Substitutions in a nanobody against a Bacillota nucleotidyltransferase domain protein

The nanobody covers a surface of loops and adjoining strands, rich in aromatic and acidic side chains, on its target, a polymerase beta nucleotidyltransferase domain-containing protein from Bacillota. All structures, and all verdicts on whether a substitution helps, harms or preserves binding, come from computation rather than measurement.

Target sequence: MLQWKIFSEPFMNANRIFPLQQKRVKQMVDYLSQDPNVQSITIFGSSITPQCHNESDLDMYVEIKEDKRFIHTYFDFLYDLWTNYTVDDQMLKEIQTKGVKVYERDAAG

Starting nanobody: QVQLVESGGALVQPGGSLRLSCAASGFTVSDYAVRWYRQAPGKEREWVAGMNPGPGYTSYEDSVKGRFTISRDDARNTVYLQMNSLKPEDTAVYYCNVKIFSEYWGQGTQVTVSS

Predicted structure:
């Protein structure tokens, strides 16, 4: 299992995220987790591999209760966001097999 | 049906300007990242510019920074690429791209920069 030193504020599985992306993931977790519709966040793609570089996209899978449009706020990096309502079967298989969960909502809240 | 249609490609002189349009249908452009790519003859398709959903952070490939600007008109569901100070090296077919549940591309628009 590939792991890195943590350079960001802590979040679930931060040591499995490529260092350049760790602060960006933390920002997304902090923002998205404030929405009770968001159940979990999983990172996949280059951000969990050694091929990640400064210009790599941040690929995220966000599990939501209801198929509601996100309120998007400003972030100073490009990202792609899929949900359990927009992901296809091949992508979901990759996410479930190789993805790194970085947030999961506790059922108690 | 998700569809992207590029337009605005033309022949322009070096130093000239051009605005490309990417008209989108089947989805709302402000909900997804939209990107411009280009492909010159005999070369691999390369990323040029991208714009995030919502308030819309923009990012550019180094060789076009300061010359190209991506923008979006939400009312017209259209993304633009304003290209200034054009160089012969900018000659390519330009494509817009969106990733929803799969990757969608337009058919491309030809930009030729030549004296």
């Amino acid at each position: 299992m590939l792991q890195w030193k943590i350079f960001s504020e802590p979040f679930m599985n931060a040591n499995r995220i490529f260092p350049l992306q760790q602060k960006r993931v933390k920002q997304m977790v902090d923002y998205l987790s404030q929405d009770p519709n968001v159940q979990s966040i999983t990172i996949f793609g280059s951000s969990i591999t050694p091929q990640c570089h400064n210009e790599s996209d941040l690929d995220m899978y966000v599990e939501i209760k209801e198929d509601k449009r996100f309120i998007h706020t400003y972030f100073d990096f490009l990202y792609d966001l899929w949900t359990n309502y927009t992901v296809d079967d091949q992508m979901l298989k990759e996410i479930q097999t190789k993805g790194v969960k970085v947030y999961e909502r506790d059922a108690a809240g | 049906q998700v569809q992207l249609v590029e337009s605005g490609g033309a022949l322009v002189q070096p130093g000239g300007s051009l605005r490309l349009s990417c008209a989108a249908s089947g989805f709302t452009v402000s909900d997804y990242a939209v990107r411009w790519y280009r492909q010159a003859p005999g070369k691999e398709r390369e990323w040029v510019a991208g714009m995030n959903p919502g308030p819309g952070y923009t990012s550019y490939e180094d060789s076009v920074k300061g010359r190209f600007t991506i923008s979006r008109d939400d009312a017209r569901n259209t993304v633009y690429l304003q290209m200034n100070s054009l160089k012969p090296e900018d000659t390519a077919v330009y494509y817009c791209n969106v990733k929803i549940f799969s990757e969608y591309w337009g058919q491309g628009t030809q930009v030729t920069v030549s004296s």

Residues are numbered sequentially along each chain, not by an antibody scheme. Each round makes one substitution in the template, the best nanobody so far, and is compared with it.

Round 1. D31N weakens the modelled interaction. In the template, D31 of CDR1 forms a salt bridge with target R69. Asparagine is similar in size but neutral, and the variant cannot be placed reliably on the target, which suggests that the charge matters.

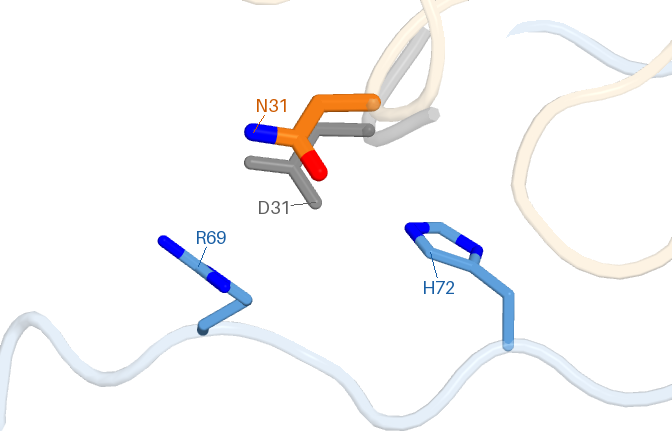
D31N beside target R69 and H72, with the old side chain gray, the new one orange and target residues blue. The close-ups each come from a single predicted structure, whose polar contacts are dashed; the discussion ignores those that don't recur across predictions.

Round 2. With R35N, the modelled interaction gets weaker. R35, in CDR1, forms salt bridges with target D57 and D80. A short, uncharged amide probably cannot serve this acidic pair, and no dependable binding mode emerges.

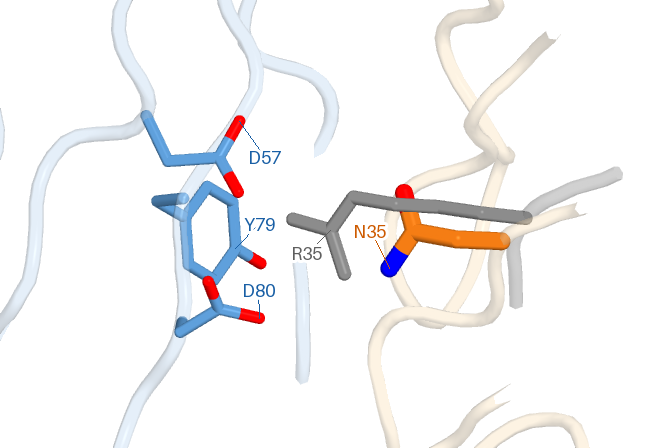
R35N with target D57, Y79 and D80.

Round 3. N52W makes the modelled interaction much weaker. N52 of CDR2 hydrogen-bonds to the backbone of target F77 and Y79 while resting against L78 and Y79. The variant's position is uncertain, plausibly because a bulky indole cannot reproduce a small amide's bonds so close to the target's main chain.

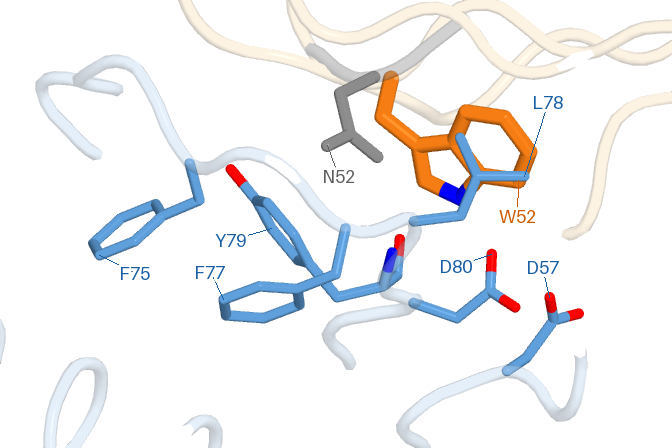
N52W laid onto the template's pose, with target D57, F75, F77, L78, Y79 and D80.

Round 4. Y57R sharply weakens the modelled interaction. This CDR2 tyrosine lies along target Y74, F75, D76, F77 and L78 and hydrogen-bonds to the D76 backbone. Flexible, charged arginine seems a poor replacement for a flat ring on this largely hydrophobic stretch, and the prediction settles on no clear arrangement.

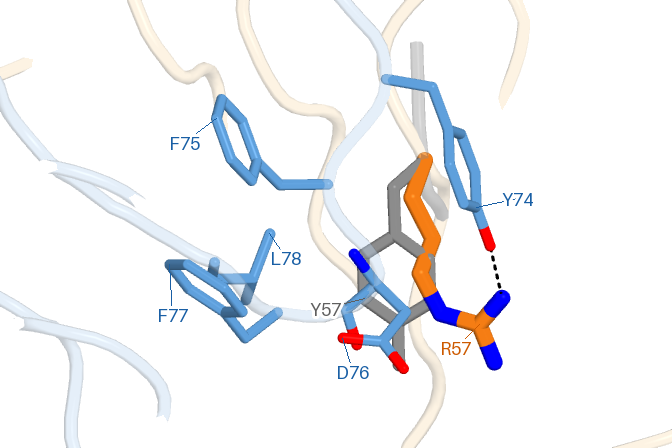
Y57R with target residues Y74 to L78.

Round 5. The modelled interaction gets stronger with M51V, which enters the template. Methionine and valine alike only graze target L78 from this CDR2 position, so the contacts do not explain the gain. A compact, branched side chain may support the loop better.

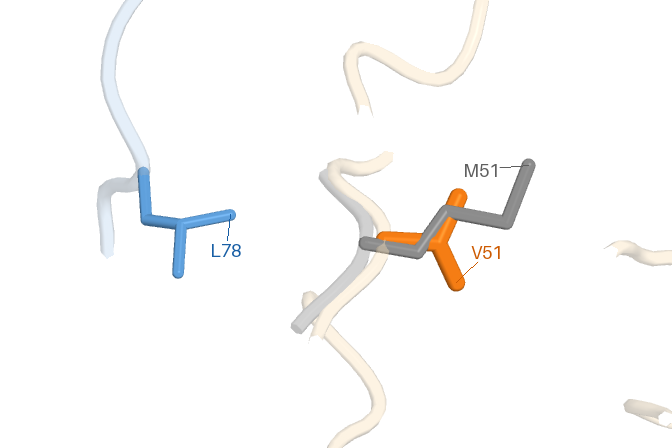
M51V near target L78.

Round 6. Y57I leaves the modelled interaction much weaker. In the current template, the nanobody's tyrosine covers target Y74 to F77 and bonds to the D76 backbone, whereas the variant has no trustworthy placement. Isoleucine is hydrophobic but has neither ring nor hydroxyl, so hydrophobicity alone appears insufficient.

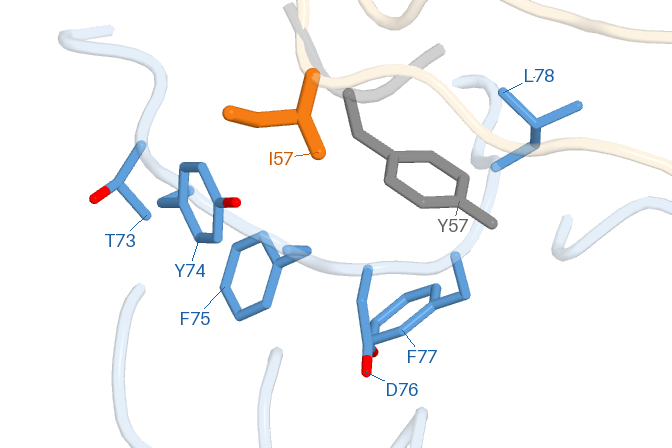
Y57I with target residues T73 to L78.

Round 7. F101S makes the modelled interaction much stronger and is carried forward. F101 of CDR3 sits against target T86, while serine only brushes W82, T86, D88 and M91. These light contacts hardly account for so large a gain, but removing the ring may let CDR3 settle more comfortably.

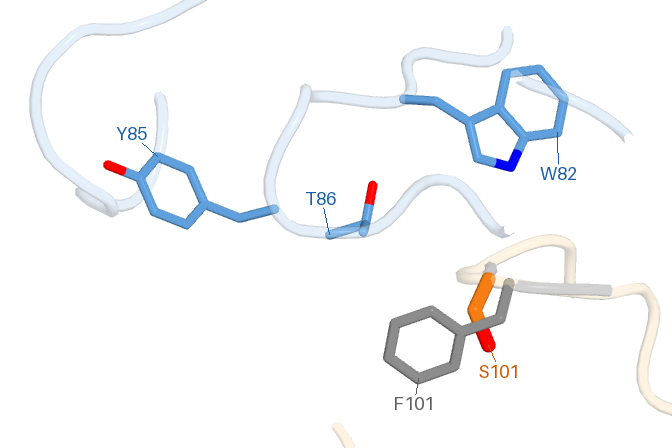
F101S with target W82, Y85 and T86.

Round 8. Under R35K, the modelled interaction becomes much weaker. Lysine retains the CDR1 arginine's salt bridges to target D57 and D80, and framework W47 gains contact with target E55, but the nanobody's K99 loses its bridge to D57. Together with R35N, this suggests that the site wants more than positive charge, perhaps the reach and multiple hydrogen-bond donors of arginine.

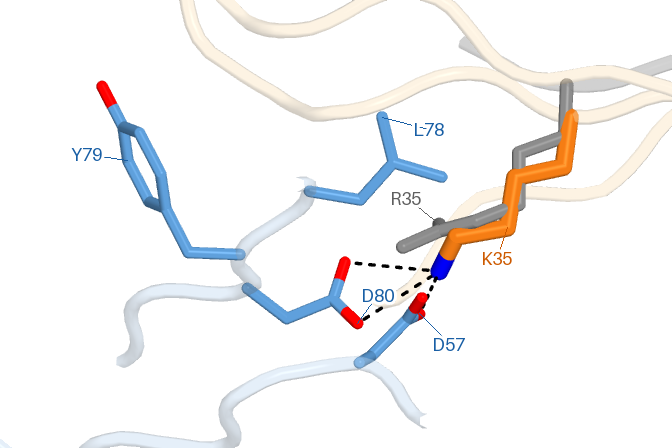
R35K with target D57, L78, Y79 and D80.

Round 9. G54Q greatly weakens the modelled interaction. Both residues make only marginal contact with target H72, but the nanobody's neighbouring P55 stops packing against that histidine. The glycine lies between two CDR2 prolines and may permit a turn that a residue with a side chain distorts.

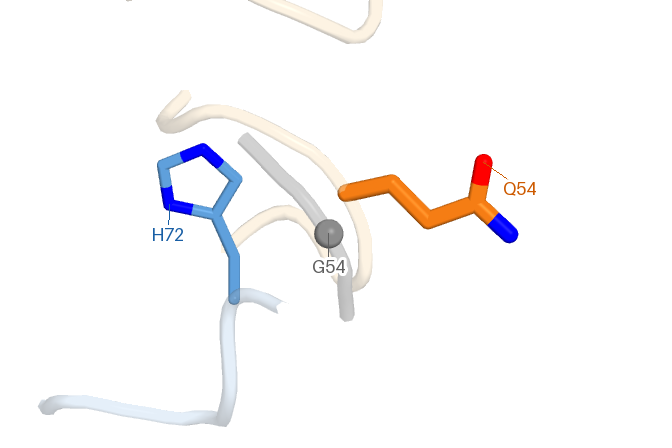
G54Q near target H72.

Round 10. I100Y strengthens the modelled interaction and joins the template. This CDR3 position trades a backbone hydrogen bond to target W82 for packing against T86. Meanwhile the nanobody's K99 gains a salt bridge to target D59 and contact with D80, and its S101 forms a backbone-to-backbone hydrogen bond with target D88. The benefit probably involves a reseating of the loop as well as the ring's own contact.

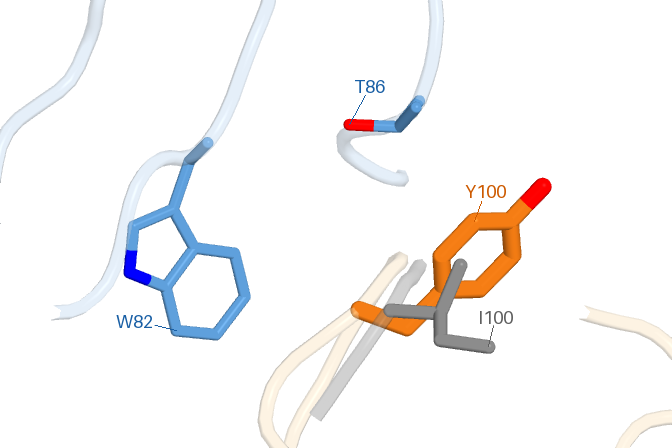
I100Y with target W82 and T86.

Round 11. With G54L, the modelled interaction is weaker. The CDR2 glycine skims target H72, and leucine skims both H72 and T73. The nanobody's Y100 gains a backbone hydrogen bond to target W82, but P55 again loses its packing on H72. Since polar and nonpolar replacements share that loss, the likely problem is having a side chain here at all.

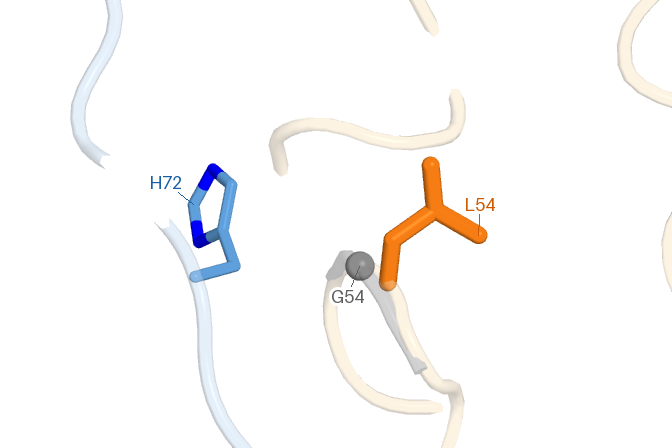
G54L near target H72.

Round 12. The modelled interaction gets far weaker with N52L. Leucine is close to asparagine in size, but its side chain cannot hydrogen-bond to the backbone of target F77 and Y79, and the complex is left poorly defined. Read alongside N52W, this points to a need for the amide's bonding pattern in CDR2, beyond simply avoiding bulk.

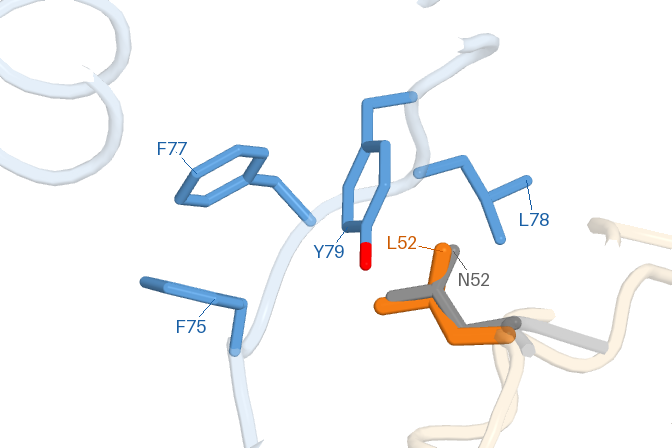
N52L with target F75, F77, L78 and Y79.

Round 13. Y57I, now on a template that includes S101 and Y100, makes the modelled interaction much weaker. This time the variant can be placed. Isoleucine still meets target Y74 to F77 but lacks tyrosine's contact with L78 and its bond to the D76 backbone, and the nanobody's P55 loses contact with target Y74. The improved CDR3 apparently cannot make up for these CDR2 losses.

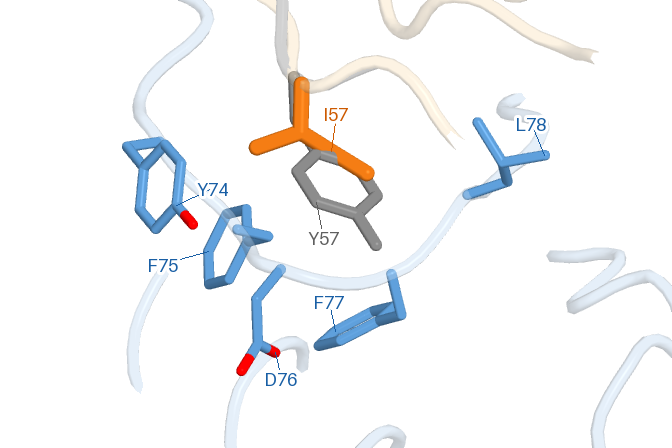
Y57I with target residues Y74 to L78.

Round 14. S102Q leaves the modelled interaction essentially unchanged, and the template keeps serine. This CDR3 residue lightly touches target W82 and D88, and glutamine adds only a glancing contact with M91. The position seems peripheral enough to accept either polar side chain.

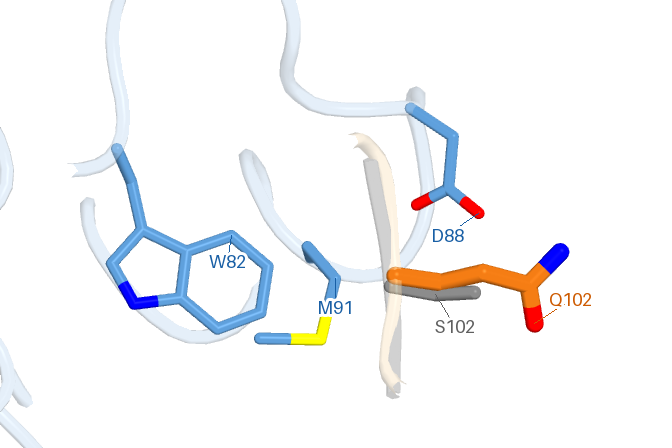
S102Q with target W82, D88 and M91.

Round 15. Y100P weakens the modelled interaction. Where the CDR3 tyrosine packs against target T86, proline scarcely reaches W82 and T86. The nanobody's K99 and S101 gain backbone hydrogen bonds to target W82, and S101 also bonds to the T86 backbone. However, K99 loses its D59 bridge and D80 packing, and S101 its bond to D88. The contacts that arrive with tyrosine thus appear more valuable than those that replace them.

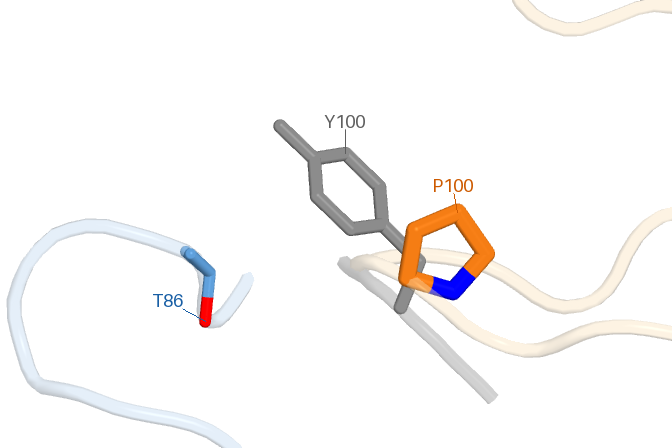
Y100P near target T86.

Round 16. S101F, which restores the original residue, makes the modelled interaction much weaker. Phenylalanine rests on target T86 but gives up serine's backbone-to-backbone bond with D88. Elsewhere, the nanobody's Y100 loses target T86, K99 its bridge to D59, and Y57 its contact with L78. The ring may compete with Y100 for T86, although round 7 indicates that it is also unfavorable beside isoleucine.

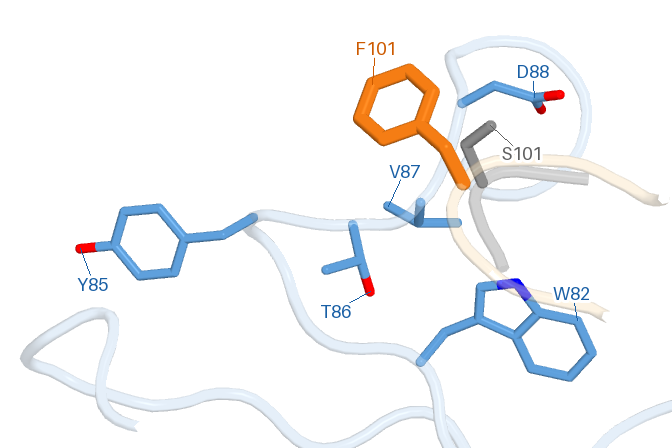
S101F with target W82, Y85, T86, V87 and D88.

The best design overall is the template from round 10, M51V+I100Y+F101S. Its modelled interaction is much stronger than that of the starting nanobody, and its interface is predicted with confidence.

Final nanobody: QVQLVESGGALVQPGGSLRLSCAASGFTVSDYAVRWYRQAPGKEREWVAGVNPGPGYTSYEDSVKGRFTISRDDARNTVYLQMNSLKPEDTAVYYCNVKYSSEYWGQGTQVTVSS

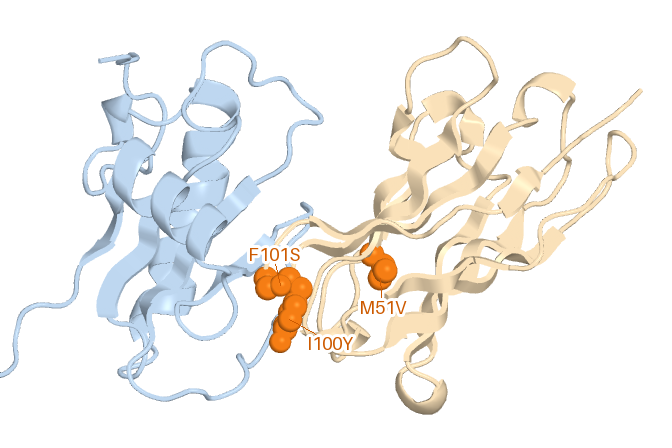
The final complex, with the target pale blue, the nanobody pale orange and the side chains that differ from the start as orange spheres.

Against the target's H72 to Y79 stretch, the predictions favor a CDR2 that combines close packing with hydrogen bonds to the main chain: a small amide at N52, an aromatic ring with a hydroxyl at Y57, and glycine at 54 between the contacting P53 and P55. Valine is preferred to methionine at 51. Around this core they favor complementary charge, with the nanobody's D31 facing target R69 and its R35 facing D57 and D80. K99, never varied, also engages that acidic patch, including D59. In CDR3, the preferred pairing is tyrosine at 100, against target T86, with a small serine at 101, whose backbone meets D88. Position 102 tolerates serine or glutamine.

The predictions argue against neutralizing D31, replacing R35 even with lysine, putting hydrophobic residues at 52, adding a side chain at 54, removing the ring at 57, and placing proline at 100 or phenylalanine at 101.